Side-chain variants of a minibinder against Hypoxic response protein 1

The target is Hypoxic response protein 1 from Clostridia, with the sequence: MLARDIMTTNVITITPSARIYELTRLLAEKQISGVPVCDGDNHVVGIVGEADLLGLVNGHLVRDIMSQPVIGVDAEDPVEKVAAILHEKRIKRVPVYSNGRLVGIISRADIVAAMARENK

The starting design is an 89-residue minibinder: HMSPEEEAIQAIIEALAERIISLFISLALRGVYARYGYDGDKWILIILTDDEGGNEQVEEYAVSMTGKTEPEVLRELVAILERILKAVQ

Folding the sequences together gives this model.
């Protein structure tokens, strides 16, 4: 089972200059828990999710609460490698790349769901 | 190594944090945007809404940390958010 087999391909993103309330609106309206932060041309500069809303901030922009550096995976990586990265780095989601382009996102929930389908 | 008592307290903290996130999302669906910051010795809950003219309206609620456990502070934040959600439903 590969990263591309379980990833979410409708990748919704936000810019680092967006206000934090724009993030909250996006997560609520799209019913998602996190997104890559991109500064334009499919260039991921961070990752941000619901838990980051609890962070202490002196600023009010997405860049002020986003996680860096961004740890990503390749679409051809085995799911076991993705699961290990999420666990070892203590992160909740990773962007997925194919040929240097952002093509998906995988969360811990996606791995749990994929394992549940396999063990029915 | 955490004791069973410390593990139970941590579980309560995590549940309250998840409740706060859920309340932030529920409020956002109603155009009410919550976040919080820290002012040295208290949490500040910041509530932002837009009026018809595109002007931001900001309300702040302070929750003192002095003499309180983390669960007590988090429960106060939850109570404030639940009251706001009820008022806008």
């Amino acid at each position: 089972m590969l990263a591309r087999d379980i990833m979410t391909t409708n990748v919704i993103t936000i810019t680092p200059s967006a206000r934090i309330y724009e993030l909250t609106r996006l997560l609520a309206e799209k019913q998602i828990s996190g997104v890559p932060v991109c500064d334009g041309d499919n260039h991921v500069v961070g990752i941000v999710g619901e838990a980051d809303l609890l962070g202490l901030v002196n600023g009010h922009l997405v860049r002020d609460i986003m996680s860096q550096p961004v740890i990503g995976v390749d679409a051809e990586d085995p799911v076991e490698k993705v699961a290990a990265i999420l666990h070892e780095k203590r992160i909740k989601r990773v962007p997925v790349y194919s040929n240097g382009r952002l093509v998906g996102i995988i969360s811990r929930a996606d791995i749990v769901a994929a394992m549940a389908r396999e063990n029915k | 190594h955490m004791s069973p008592e410390e593990e139970a307290i941590q579980a309560i903290i995590e549940a309250l944090a998840e409740r706060i996130i859920s309340l932030f999302i529920s409020l956002a669906l109603r155009g009410v945007y919550a976040r919080y910051g820290y002012d040295g010795d208290k949490w500040i809950l910041i509530i932002l809404t837009d009026d018809e003219g595109g002007n931001e309206q900001v309300e702040e609620y302070a929750v003192s940390m002095t003499g309180k456990t983390e669960p007590e502070v988090l429960r106060e934040l939850v109570a404030i958010l639940e009251r706001i959600l009820k008022a806008v439903q």

All structures and binding outcomes described here are computational estimates, and none has been measured.

The first step, Y36->L, greatly improves predicted binding. On the binder's first strand, tyrosine rests against target L54 and hydrogen-bonds to its backbone. Leucine gives up that bond but touches both L54 and L56 of the target, suggesting that nonpolar fit against these leucines is worth more than the polar contact. This variant becomes the current lead.

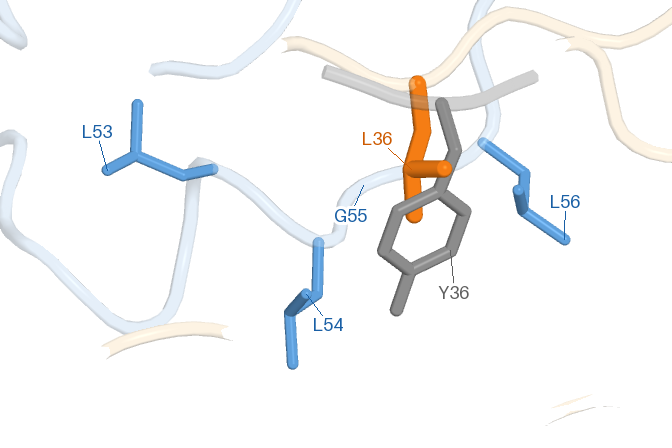
Y36->L beside target L54 and L56, with the old side chain in gray, the new one in orange and target residues in blue. These views use one predicted model apiece and draw its polar contacts as dashes; the discussion ignores those that don't recur across predictions.

With I25->L, the modelled interaction gets stronger. Isoleucine, in the binder's first helix, contacts target A28. Leucine also reaches target L27, and binder L29 gains a contact with target E29. The two isomers differ in where they branch, so the benefit probably comes from shape. L25 joins L36 in the current lead.

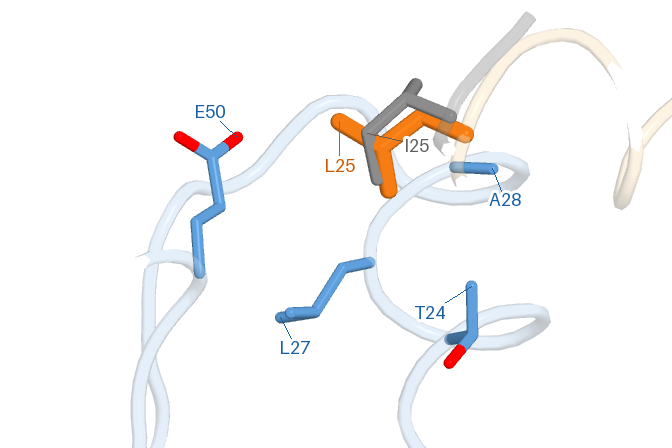
I25->L with target T24, L27, A28 and E50.

Next, I21->W sharply reduces predicted binding. In the current lead, this helical isoleucine lies against target E50 and L54, whereas the tryptophan variant cannot be placed on the target with confidence. The indole may be too large for the space.

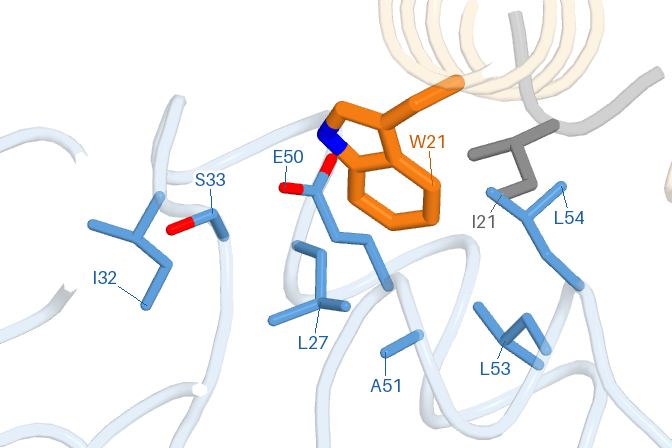
I21->W among target L27, E50, L53 and L54.

The mutation Y33->D weakens the modelled interaction. Tyrosine on the first strand spans target Y21 and R25, while aspartate retains only Y21. Although its charge might seem suited to an arginine, the short side chain probably cannot replace the reach and broad surface of the ring.

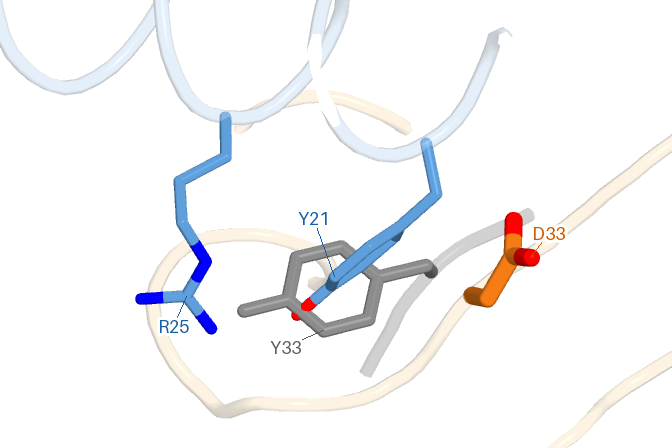
Y33->D near target Y21 and R25.

Predicted binding falls steeply with I21->K. Isoleucine's contacts with target E50 and L54 give way to a complex too uncertain to interpret. Lysine could in principle pair with the glutamate, but placing a charge against the neighbouring leucine may cost more than such a pairing returns.

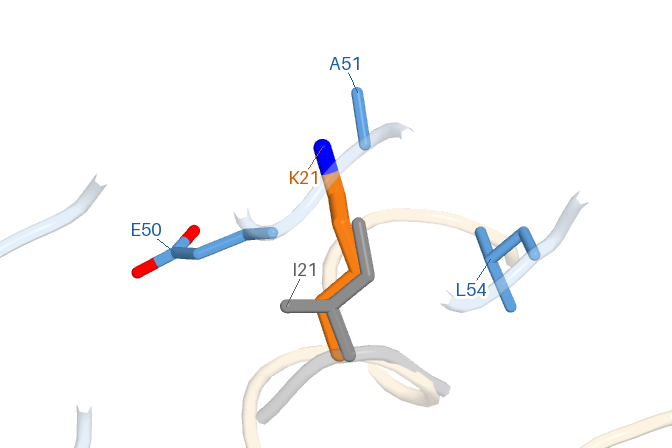
I21->K with target E50, A51 and L54.

Further along the helix, L29->D makes the modelled interaction much weaker. Leucine leans on target A28 and E29, but aspartate only grazes the alanine, and a new hydrogen bond from binder E56 to target Y21 does not compensate. Repulsion between the introduced carboxylate and target E29 is a plausible cause.

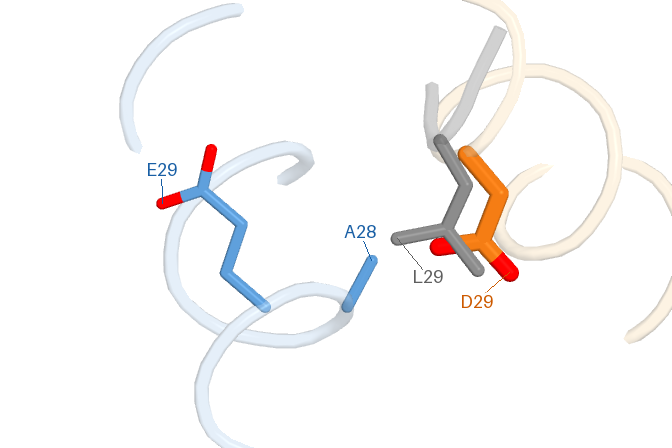
L29->D beside target A28 and E29.

The step A28->L greatly reduces predicted binding. The binder's helical alanine sits against target T24, and with leucine no dependable arrangement of the complex emerges. The two helices probably approach too closely here to admit much more than a methyl group.

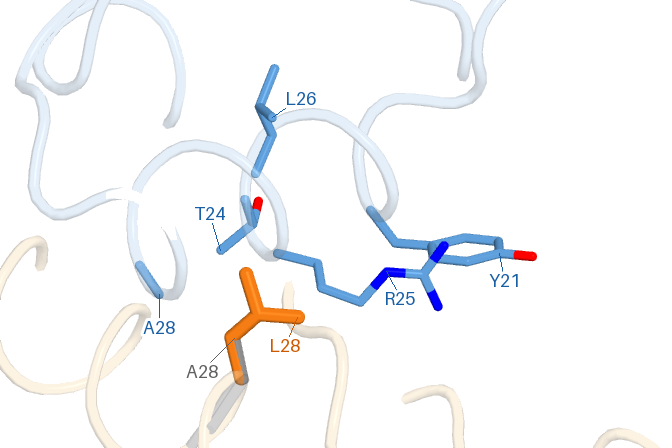
A28->L laid onto the earlier design's pose, with target Y21, T24, R25 and A28.

At the same position, A28->I weakens the modelled interaction. Isoleucine keeps target T24 and adds R25, while binder R35 gains a hydrogen bond to target H60. However, binder Y33 parts from target R25, and binder L36 from target L54 and L56. The added bulk appears to gain local contact by displacing other parts of the interface, and the current lead keeps its alanine.

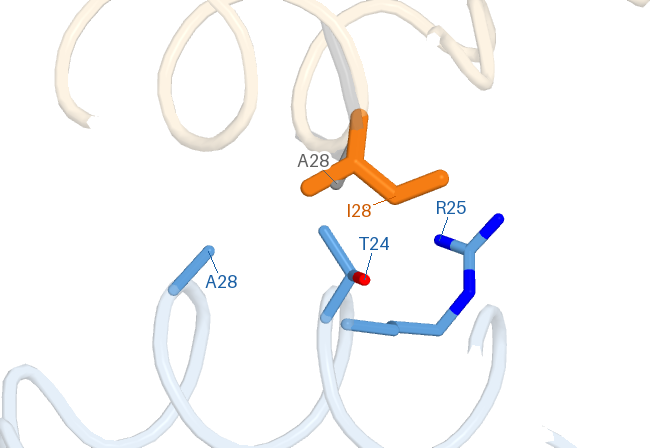
A28->I near target T24, R25 and A28.

On the second strand, W43->F leaves predicted binding essentially unchanged. Either ring contacts target L56, although with phenylalanine binder L36 loses touch with target L54. A smaller aromatic seems adequate, but it offers no advantage and is not carried forward.

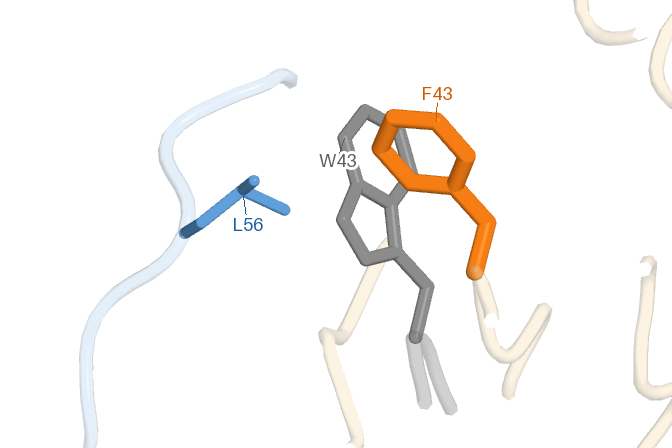
W43->F beside target L56.

With I21->N, the modelled interaction becomes far weaker. No reliable binding geometry replaces the one in which isoleucine meets target E50 and L54. Because asparagine is fairly close to isoleucine in size, this points to a need for nonpolar character as well as fit.

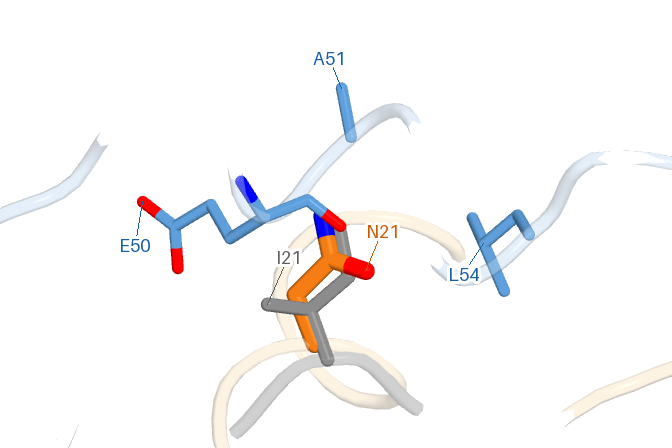
I21->N with target E50, A51 and L54.

The mutation R35->F brings a large reduction in predicted binding. From the first strand, arginine lies along target I20 and H60 and hydrogen-bonds to the backbone of target G59. Phenylalanine instead contacts target I20 and Y21. A rigid ring with no polar group may be poorly suited to this partly polar junction of helix and loop.

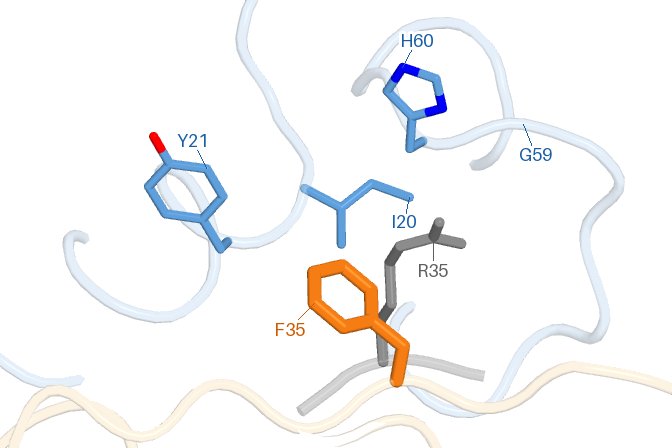
R35->F among target I20, Y21, G59 and H60.

Predicted binding is greatly reduced by L25->P. Leucine contacts target L27 and A28, whereas the proline variant has no trustworthy placement. Proline lacks the backbone amide hydrogen that a helix uses, so it probably distorts the segment carrying binder I21, F24 and A28, besides removing leucine's packing.

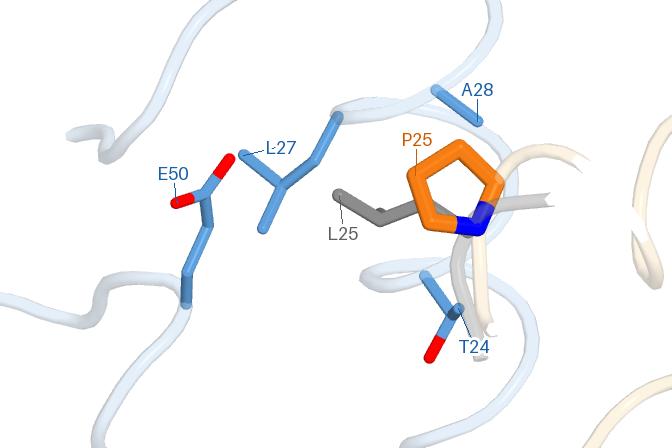
L25->P laid onto the earlier design's pose, with target T24, L27, A28 and E50.

The step I21->H makes the modelled interaction much weaker. The complex is again uncertain, so no new contacts can be assigned. Histidine is flat and polar, and together with tryptophan, lysine and asparagine it suggests that the site by target E50 and L54 prefers a compact aliphatic group.

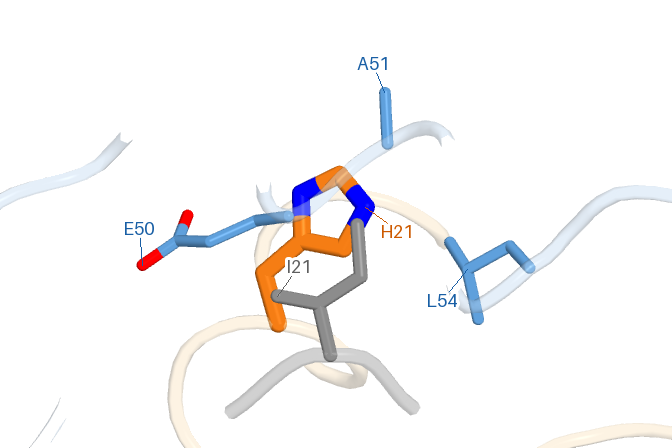
I21->H near target E50, A51 and L54.

Back on the first strand, R35->Y reduces predicted binding. Tyrosine touches target H60 and hydrogen-bonds to it, but lacks arginine's contacts with target I20 and the G59 backbone. Its ability to form a hydrogen bond may explain why the penalty is smaller than with phenylalanine. Arginine stays in the current lead.

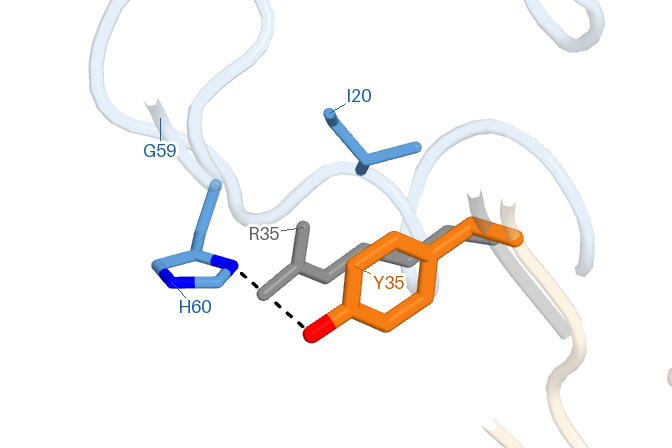
R35->Y with target I20, G59 and H60.

The modelled interaction holds about steady with F24->M. Phenylalanine in the first helix covers target L53 and L54, while methionine meets only L53. A flexible hydrophobic chain seems sufficient, perhaps because other binder residues also cover target L54. The current lead retains F24.

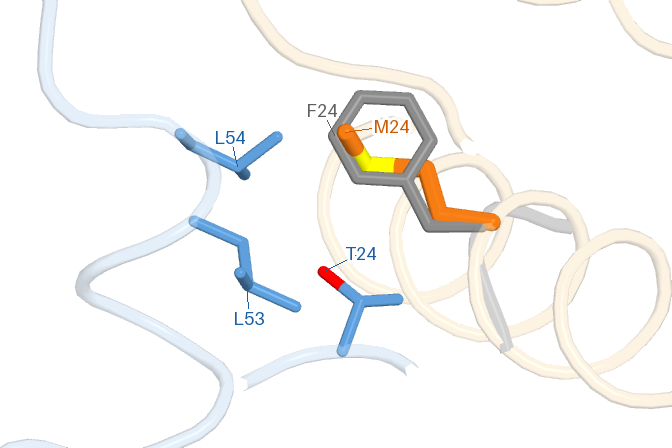
F24->M beside target T24, L53 and L54.

The mutation D50->F improves predicted binding. Aspartate on the second strand makes no persistent contact with the target, whereas phenylalanine settles against target Y21. Binder Y33 and L48 already touch that tyrosine, so the new ring probably extends a hydrophobic cluster around it. F50 is carried forward with L25 and L36.

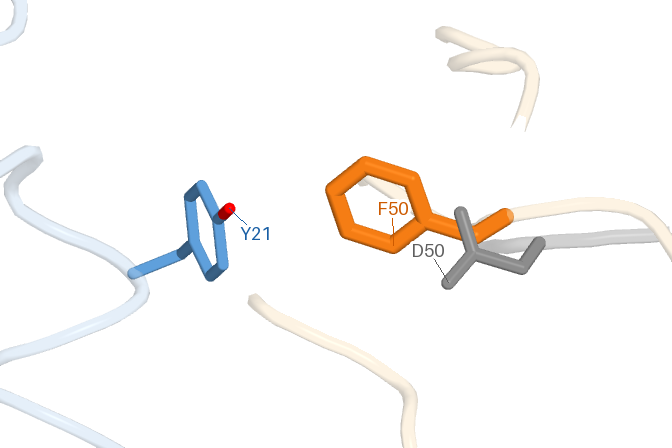
D50->F near target Y21.

In this new background, R35->E leaves predicted binding about the same. Glutamate keeps the contact with target I20, loses those with H60 and G59, and hydrogen-bonds to the backbone of target Y21. Positive charge thus appears dispensable. Arginine and glutamate both combine packing against target I20 with a backbone hydrogen bond, which neither aromatic achieves, although the aromatics are assessed without F50. The mutation is not adopted.

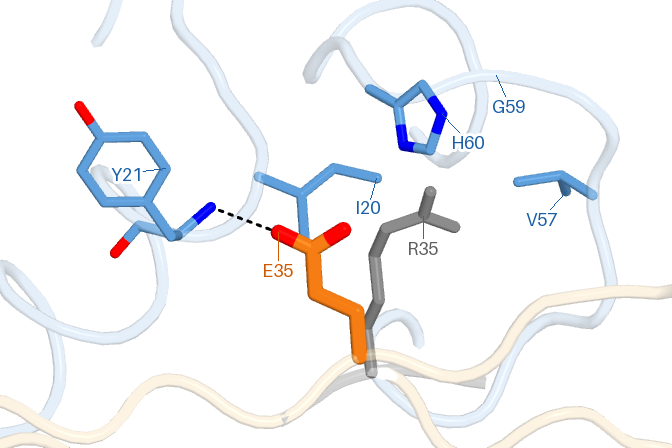
R35->E among target I20, Y21, G59 and H60.

With L29->N, the modelled interaction is effectively unchanged, and leucine is kept. Asparagine only brushes target A28 and E29, where leucine makes firm contact, so that packing seems to matter little. The contrast with aspartate supports charge repulsion as the reason for the earlier loss, though the two variants also differ at binder position 50.

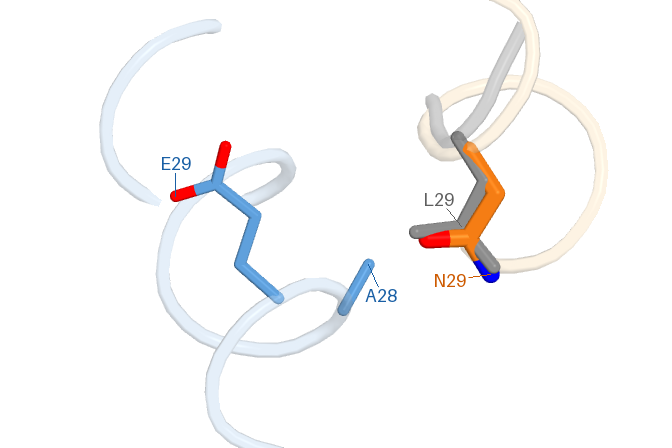
L29->N beside target A28 and E29.

The best design of the series is I25->L + Y36->L + D50->F, which has a confidently modelled interface and greatly improved predicted binding relative to the start. Its sequence is: HMSPEEEAIQAIIEALAERIISLFLSLALRGVYARLGYDGDKWILIILTFDEGGNEQVEEYAVSMTGKTEPEVLRELVAILERILKAVQ

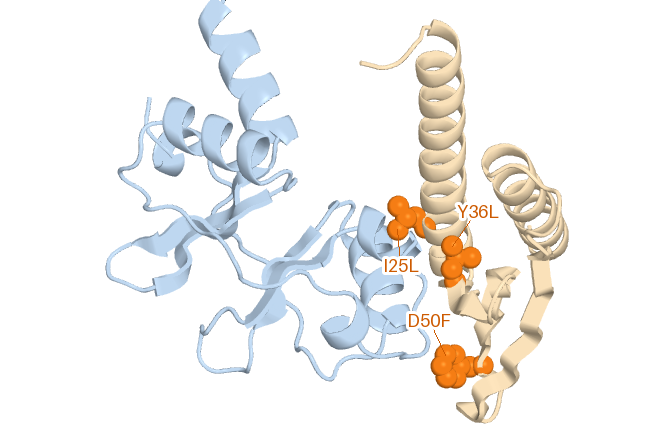
The whole final complex, with the target in pale blue, the binder in pale orange and side chains that differ from the start as orange spheres.

Overall, the predictions favor a largely hydrophobic binding face built from a helix and adjoining strands. On the binder's helix, they favor isoleucine at 21 against target E50 and L54, leucine at 25 against target L27 and A28, and a small alanine at 28 opposite target T24. Position 24 accepts phenylalanine or methionine against target L53. On the strands, they favor leucine at 36 across target L54 and L56, with tryptophan or phenylalanine at 43 nearby, and aromatic rings at 33 and 50 around target Y21. Position 35 does best with a flexible polar side chain that can reach the target backbone. Binder I20, Y38 and L48 add packing, and binder E56 forms a salt bridge with target R19, but their contributions are untested.

The predictions disfavor bulky or polar replacements at binder position 21, proline at 25, larger branched side chains at 28, aspartate at 29 or 33, and aromatic rings at 35. They reward added nonpolar contact where it fits without displacing the packing already in place.